# Minibinder variants against a Vibrio TfuA-like protein

The target is a TfuA-like protein from Vibrio.

Target sequence: MYCFVGPTGYKVDTSAWNCKIYPPVRRGDIYNLVKKYKPSIIIIVDGVFHKYPAVLHKEILAAISLGWRVVGCSSMGAIRASELYPFGMEGYGYCFRSFIENGLDDDEVTLIHDEESYLPFSVPLINIRYYLENKLAEGKIDFNISNEIIDFLKSLYYGDRTLTLIKKIFEDKEVDFDINDFKNNYDIKQDDFILCLKKYL

Starting binder sequence: SGKTLEEQNMEAFEPYFQPDLVQLLLKVTDEEFDEFMVFLKGFLRNPRPPTEEEKQEVRDAIDRLFAAVAEREQ

Structure prediction before any mutation:
């Protein structure tokens, strides 16, 4: 089993998992993998988005045609799965379903991070959507206020969605925002990845 | 009714997503593929079921790809 992951796996110890870990997927990586190895499972989590060409849909279709099982979650994987699930790609988790059900923009799973350590400098908007959905279900926030927060954050460049700015927005709306609770319990990209690995091992 | 939107879309478009479509998509140019995927994404990532007119647009787009590949293979 082969997994392409980067910032989504930032705090995840994968050493106990029987899975070969690769950096975020780049164009050509799937072609190279399927030429070298017999059909197995590929899990696509993170990929290169903006500076370099993204993984080709055709690479994924070719892998599937060769008998590979290709699964996407969290980030680039969720994006590609939302585009290719009719053709045999599998999608997993909240981020995947959000692309289909809510018309999520691709940059809502994107963040700015340190190139080497993957330390996050911004917050992916999808984690805030997940947080607000939970607070709505608990009756802790008004639906209109939740929408106002999402609409404002969505108007920003994804790199400007910092924890400091998010805390200020919640304060201006008179809504509680516990940074530590959010960071520890509402990282849905990371949760999708962990649960996806557990399902497919 | 009780089905996810993913399940509803699969049922709505399944007659058009035949096994030979995947083989066709592997034969088209990158530009043709990208254009088709941009078009199709608009239906697959829409929070509402497609209309009958939208389904026909998907079929017509697929037929155009088959015709383009068939012409090049003459």
């Amino acid at each position: 089993m082969y997994c392409f992951v980067g910032p989504t796996g930032y705090k995840v110890d994968t050493s106990a998992w029987n899975c070969k870990i690769y950096p975020p997927v780049r164009r050509g990586d799937i072609y190279n993998l399927v030429k070298k190895y017999k059909p197995s499972i590929i899990i696509i989590v993170d990929g290169v988005f903006h500076k370099y060409p993204a993984v080709l849909h055709k690479e994924i279709l070719a892998a599937i045609s060769l008998g590979w099982r290709v699964v996407g979650c969290s980030s680039m994987g969720a994006i590609r799965a939302s585009e290719l699930y009719p053709f045999g790609m599998e999608g997993y988790g909240y981020c995947f379903r959000s692309f289909i059900e809510n018309g999520l923009d691709d940059d809502e799973v994107t963040l700015i991070h340190d190139e080497e350590s993957y330390l996050p400098f911004s917050v992916p908007l999808i984690n805030i959507r997940y947080y607000l959905e939970n607070k709505l279900a608990e009756g802790k926030i008004d639906f209109n206020i939740s929408n106002e927060i999402i609409d404002f954050l969505k108007s920003l460049y994804y790199g400007d969605r910092t924890l400091t700015l998010i805390k200020k927005i919640f304060e201006d709306k008179e809504v509680d925002f516990d940074i530590n609770d959010f960071k520890n319990n509402y990282d849905i990209k990371q949760d999708d990845f962990i649960l996806c690995l557990k399902k497919y091992l | 009714s009780g089905k996810t939107l993913e399940e509803q879309n699969m049922e709505a478009f399944e007659p058009y997503f035949q096994p030979d479509l995947v083989q066709l998509l592997l034969k088209v140019t990158d530009e043709e593929f990208d254009e088709f995927m941009v078009f199709l994404k608009g239906f697959l990532r829409n929070p509402r079921p497609p209309t009958e007119e939208e389904k026909q647009e998907v079929r017509d787009a697929i037929d155009r790809l088959f015709a383009a590949v068939a012409e090049r293979e003459q």

Every structure and every change in binding described here is a computational prediction, with nothing measured.

## Phenylalanine 17 to tryptophan, leucine 44 to tyrosine, arginine 45 to aspartate

In the starting binder, the first template, Phe17 touches target Pro86 and Phe87, Leu44 touches Tyr85 and Pro86, and Arg45 forms salt bridges with Glu83 and Asp106. The modelled interface deteriorates. Trp17 keeps both partners, Tyr44 keeps only Pro86, and Asp45 merely grazes target Gly103. Charge reversal beside two target acids is a likely cause, though it is not isolated.

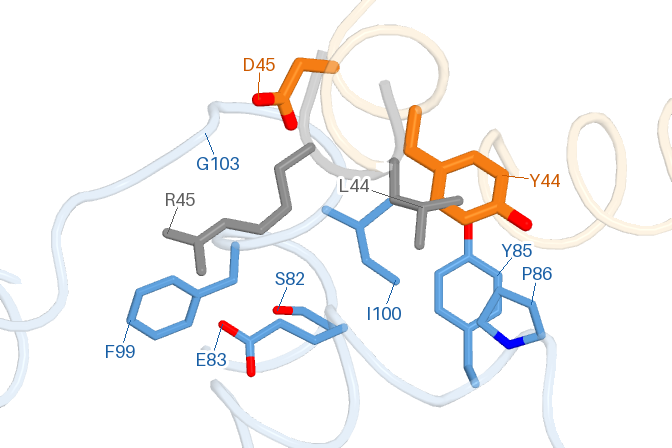
Arginine 45 to aspartate and leucine 44 to tyrosine near target Glu83, Tyr85 and Pro86, with old side chains gray, new ones orange and target residues blue. Here and below, any dashes link polar atoms that lie close in one sampled model; a bond that most other predictions lack is treated as absent in the text.

## Leucine 25 to lysine

Leu25, in the binder's second helix, rests against target Leu61 and Phe87. The modelled interface deteriorates sharply, and the binder can no longer be placed reliably. Burying a charge against this hydrophobic patch is probably costly.

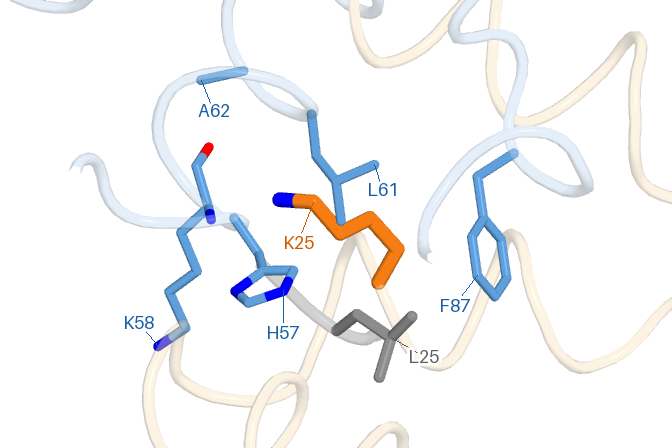
Leucine 25 to lysine, laid onto the template's pose, near target Leu61 and Phe87.

## Methionine 10 to tryptophan, arginine 45 to asparagine, asparagine 46 to methionine

Binder Met10 lies on target Tyr85 and Pro86, Arg45 pairs with the target's acids, and Asn46 brushes Ile100. Together, the mutations worsen the modelled interface. Trp10 retains both partners, but Asn45 only skims Ile100 and Met46 has no lasting contact. The lost salt bridges plausibly contribute.

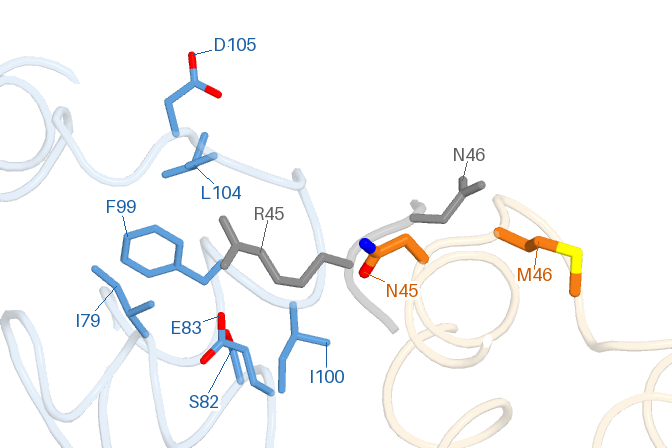
Arginine 45 to asparagine and asparagine 46 to methionine near target Glu83, Phe99 and Ile100.

## Methionine 10 to phenylalanine, leucine 21 to phenylalanine, asparagine 46 to tyrosine

Binder Met10 contacts target Tyr85 and Pro86, Leu21 meets Phe87, and Asn46 grazes Ile100. The modelled interface deteriorates. Phe10 loses Tyr85, while Phe21 and Tyr46 only reproduce the old contacts, so the rings seem to add bulk without improving the fit.

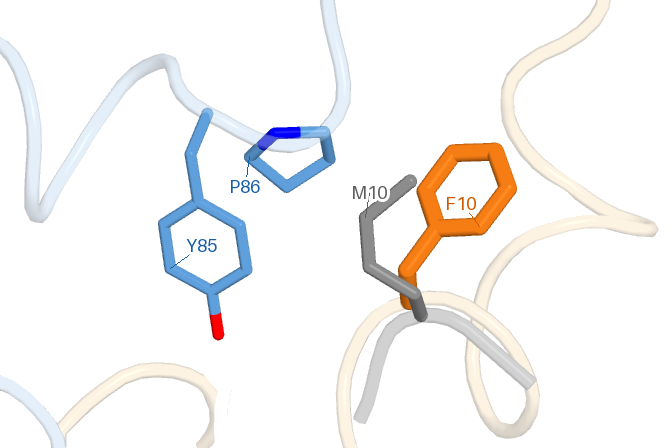
Methionine 10 to phenylalanine beside target Tyr85 and Pro86.

## Glutamate 31 to lysine

Glu31, in the binder's third helix, has no stable contact with the target. The modelled interface improves, and this variant becomes the template. Lys31 also lacks a partner, but binder Phe33 and Asp34 now reach target Ala54. A change in overall charge or a small helix shift may be responsible.

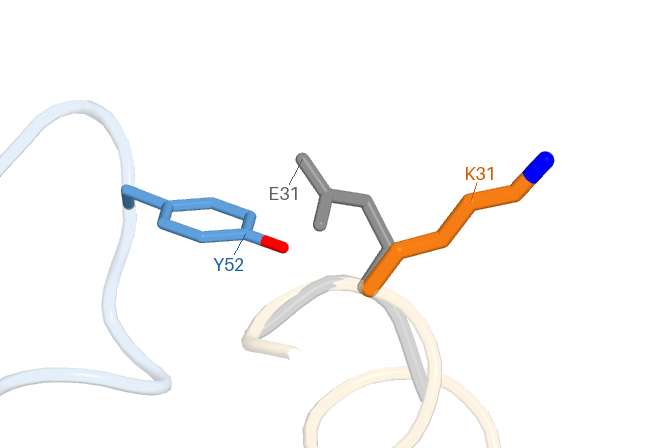
Glutamate 31 to lysine, shown with target Tyr52.

## Leucine 5 to tyrosine

Leu5, in the binder's first helix, leans on target Ile100 and Glu101. The result is a poorer modelled interface. Tyr5 holds only Glu101, and binder Arg45 loses its hydrogen bond to the backbone of target Leu104, suggesting that the larger ring disturbs nearby packing.

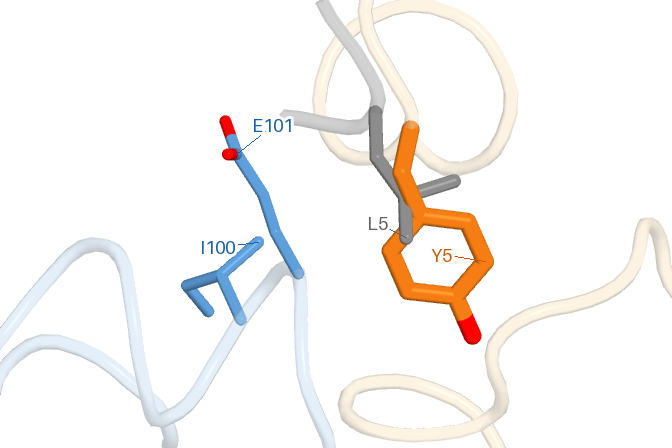
Leucine 5 to tyrosine beside target Ile100 and Glu101.

## Lysine 31 to arginine

Binder Lys31 has no regular target partner. The modelled interface is essentially unchanged, and the template keeps lysine. Arg31 finds no partner either, consistent with charge mattering more than shape here.

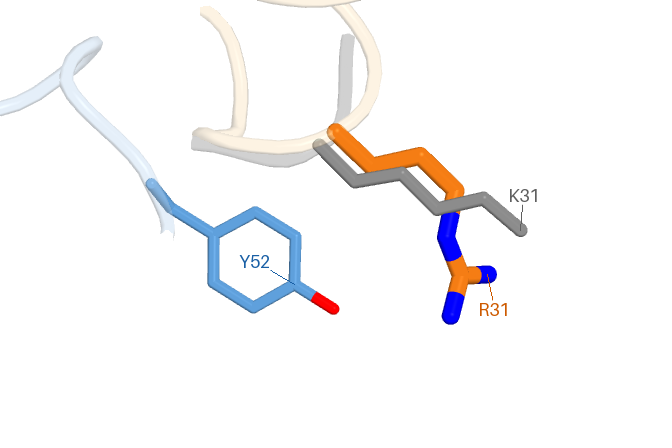
Lysine 31 to arginine, shown with target Tyr52.

## Aspartate 30 to threonine

Asp30, in the binder's third helix, forms a salt bridge with target Lys58. With threonine, the modelled interface deteriorates. Thr30 hardly reaches Lys58, and the contacts with target Ala54 disappear. The charge pair probably helps seat this end of the helix.

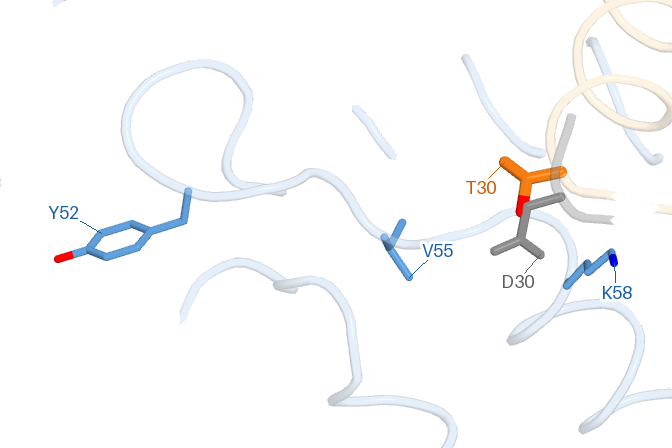
Aspartate 30 to threonine near target Tyr52, Val55 and Lys58.

## Phenylalanine 33 to leucine

Binder Phe33 sits among target Ala54, His57, Lys58 and Leu61. The modelled interface holds level, and the template stays. Leu33 keeps His57 and Lys58 while binder Met37 gains contact with His57, so a smaller hydrophobic residue appears sufficient.

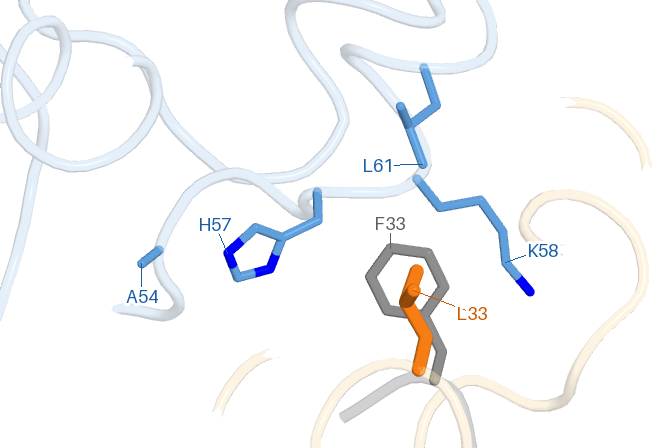
Phenylalanine 33 to leucine among target Ala54, His57, Lys58 and Leu61.

## Asparagine 9 to arginine, arginine 48 to lysine, alanine 70 to arginine

Asn9, in the binder's first helix, hydrogen-bonds to target Tyr85, while Arg48 in a loop and Ala70 in the fourth helix have no steady partners. The modelled interface improves greatly, and all three mutations enter the template.

Arg9 keeps the Tyr85 bond and adds one to the backbone of target Ile100. Binder Glu6 gains a salt bridge with target Arg97, and Phe13 settles on Pro86 and Phe87, although Leu5 loses its contacts. Lys48 and Arg70 remain unengaged, making Arg9 the likeliest contributor, but the three are not tested separately here.

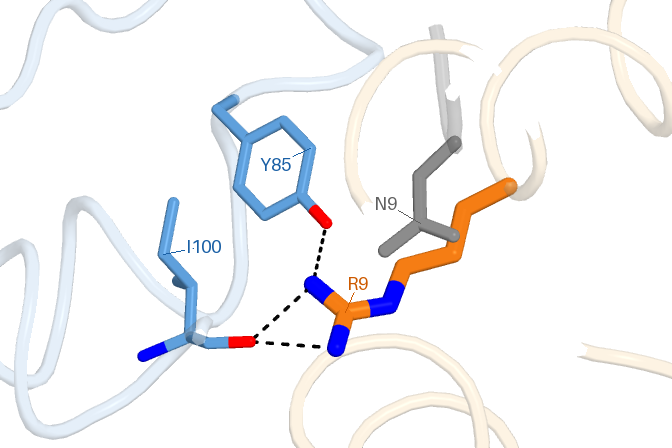
Asparagine 9 to arginine beside target Tyr85 and Ile100.

## Glutamine 18 to serine, leucine 21 to phenylalanine, phenylalanine 33 to glutamine

Binder Gln18 and Leu21 touch target Phe87, Gln18 also bonds to the Gly88 backbone, and Phe33 covers the patch around target His57. The modelled interface deteriorates. Ser18 disengages, Phe21 stays on Phe87, and Gln33 retains only target Lys58. Shortening residue 18 and making residue 33 polar could both contribute.

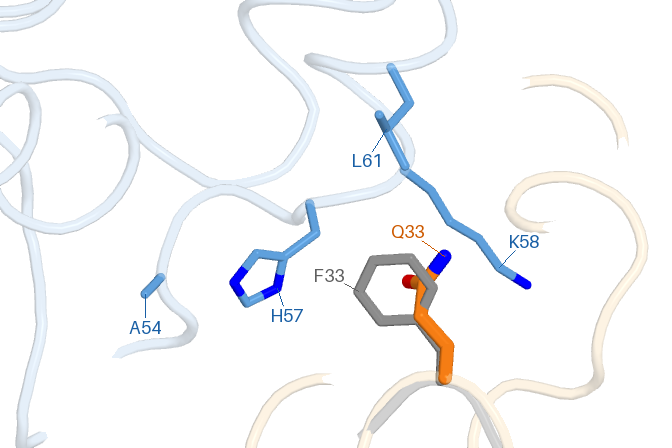
Phenylalanine 33 to glutamine among target Ala54, His57, Lys58 and Leu61.

## Arginine 45 to tyrosine

In this template, Arg45 ends the third helix against target Ser82 and Phe99, bonding to the Leu104 backbone and pairing with Asp106. A large deterioration of the modelled interface follows. Tyr45 hydrogen-bonds to Ser82 and touches target Ile100 and Gly103, but these contacts apparently cannot replace arginine's salt bridge and backbone bond.

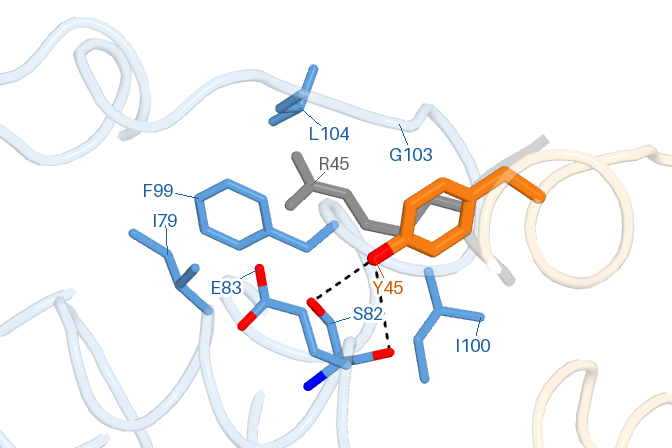
Arginine 45 to tyrosine near target Ser82, Phe99, Ile100, Gly103 and Leu104.

## Glutamine 18 to arginine, aspartate 34 to glutamine, arginine 45 to isoleucine

Binder Gln18 contacts target Phe87 and Gly88, Asp34 contacts Pro53 and Ala54, and Arg45 pairs with Asp106. The modelled interface deteriorates severely. Arg18 and Gln34 make no lasting contacts, Ile45 only brushes the target, and binder Arg9 loses its hydrogen bonds. Given the tyrosine result, removing Arg45 may explain much of this.

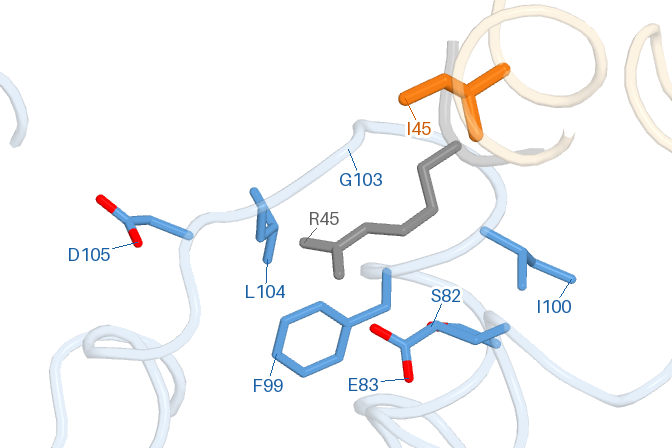
Arginine 45 to isoleucine near target Phe99, Ile100 and Gly103.

## Arginine 9 to threonine

Binder Arg9 hydrogen-bonds to target Tyr85 and the Ile100 backbone. The modelled interface fares about the same, and the template keeps arginine. Thr9 only grazes Tyr85, but binder Leu5, Glu6 and Gln18 gain contacts with target Glu101, Ile100 and Pro86, respectively. These may compensate, so arginine's bonds do not appear indispensable.

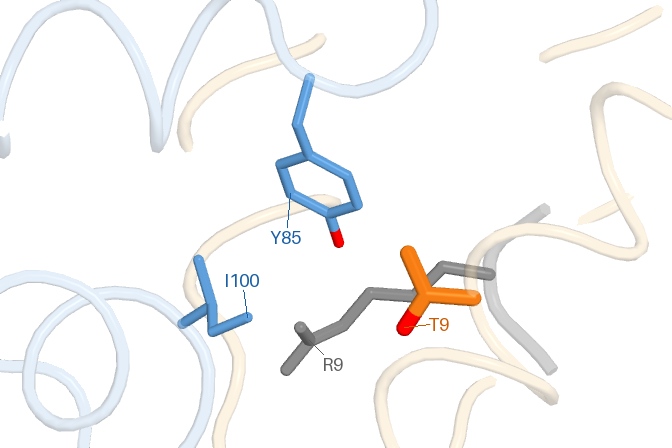
Arginine 9 to threonine beside target Tyr85 and Ile100.

## Glutamate 6 to arginine, leucine 25 to phenylalanine, phenylalanine 36 to leucine

Binder Glu6 touches target Tyr85 and pairs with Arg97, Leu25 meets Leu61 and Phe87, and Phe36 skims Phe87. The modelled interface neither improves nor deteriorates appreciably, leaving the template in place. Arg6 keeps Tyr85 without the salt bridge, Phe25 keeps both partners, and Leu36 loses contact. Position 25 seems to accept a larger hydrophobic group.

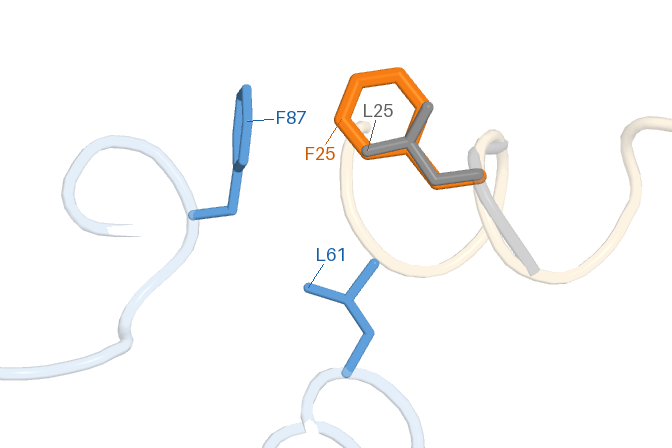
Leucine 25 to phenylalanine beside target Leu61 and Phe87.

## Glutamate 6 to isoleucine, methionine 10 to tyrosine, leucine 25 to aspartate

Binder Glu6 contacts target Tyr85 and Arg97, Met10 covers Tyr85 and Pro86, and Leu25 spans Leu61 and Phe87. This combination worsens the modelled interface. Ile6 moves to target Ile100, Tyr10 adds a bond to the Tyr85 backbone, and Asp25 touches target Lys58 and Leu61 but leaves Phe87. As with lysine, a charge at position 25 is the main suspect.

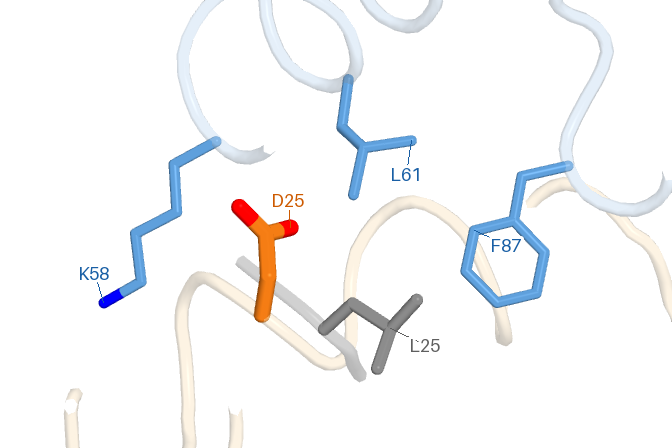
Leucine 25 to aspartate near target Lys58, Leu61 and Phe87.

## Lysine 41 to leucine

Lys41, in the binder's third helix, forms salt bridges with target Glu83 and Asp106. The modelled interface is about as good as before, and the template stays. Leu41 scarcely reaches Glu83. The lost bridges may be worth little, or new contacts, such as binder Val22 with target Ser65, may offset them.

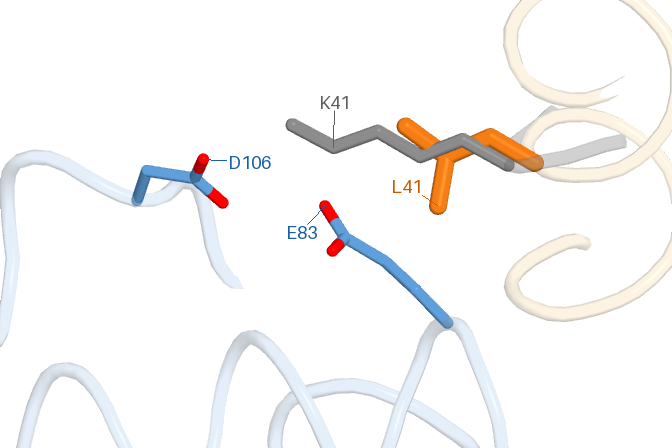
Lysine 41 to leucine near target Glu83 and Asp106.

## Arginine 9 to alanine

Binder Arg9 bonds to target Tyr85 and the Ile100 backbone. With alanine, the modelled interface deteriorates sharply. Ala9 only brushes Tyr85, and binder Phe13 leaves target Pro86 and Phe87 as Phe17 takes its place. Threonine also lacks arginine's bonds yet is tolerated, so their loss alone is no explanation. A shift of the first helix may be the difference.

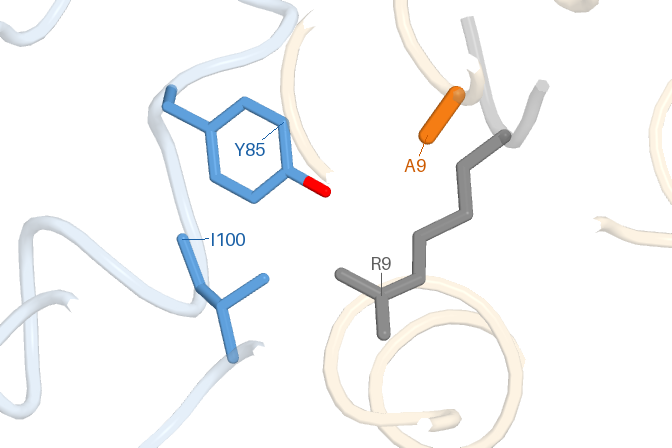
Arginine 9 to alanine beside target Tyr85 and Ile100.

## The best design and what the predictions favor

The best design carries glutamate 31 to lysine, asparagine 9 to arginine, arginine 48 to lysine and alanine 70 to arginine. Its modelled interface is confidently placed and far better than the starting one.

Final sequence: SGKTLEEQRMEAFEPYFQPDLVQLLLKVTDKEFDEFMVFLKGFLRNPKPPTEEEKQEVRDAIDRLFAAVREREQ

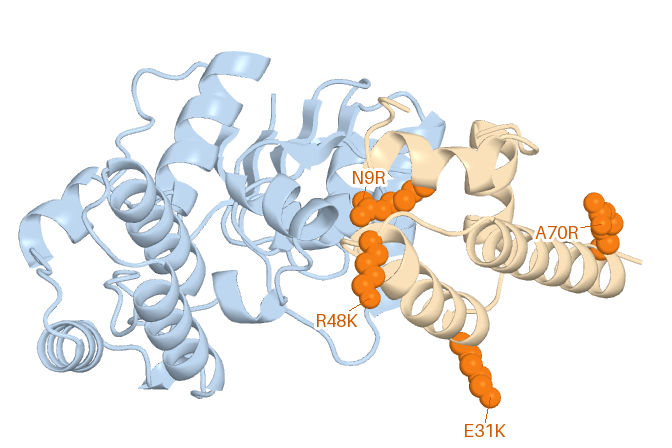
The final complex, with the target pale blue, the binder pale orange and side chains that differ from the start as orange spheres.

The predictions favor a hydrophobic binder face over target Leu61, Tyr85, Pro86 and Phe87, supplied by Met10, Phe13, Leu21, Val22, Leu25, Leu26, Leu40 and Leu44. Leucine or phenylalanine appears suitable at binder positions 25 and 33.

Around that face, they favor binder Arg45 reaching target Asp106 and the Leu104 backbone, binder Asp30 pairing with target Lys58, and a positive residue at binder position 31. Position 9 accepts arginine or threonine, while the salt bridges of binder Glu6 and Lys41 appear dispensable.

The predictions argue against replacing Arg45, putting a charge at position 25, removing the charge at 30, or trimming position 9 to alanine. They also disfavor tyrosine at 5. Aromatic residues at 10 appear only in poorer variants, though always alongside other mutations.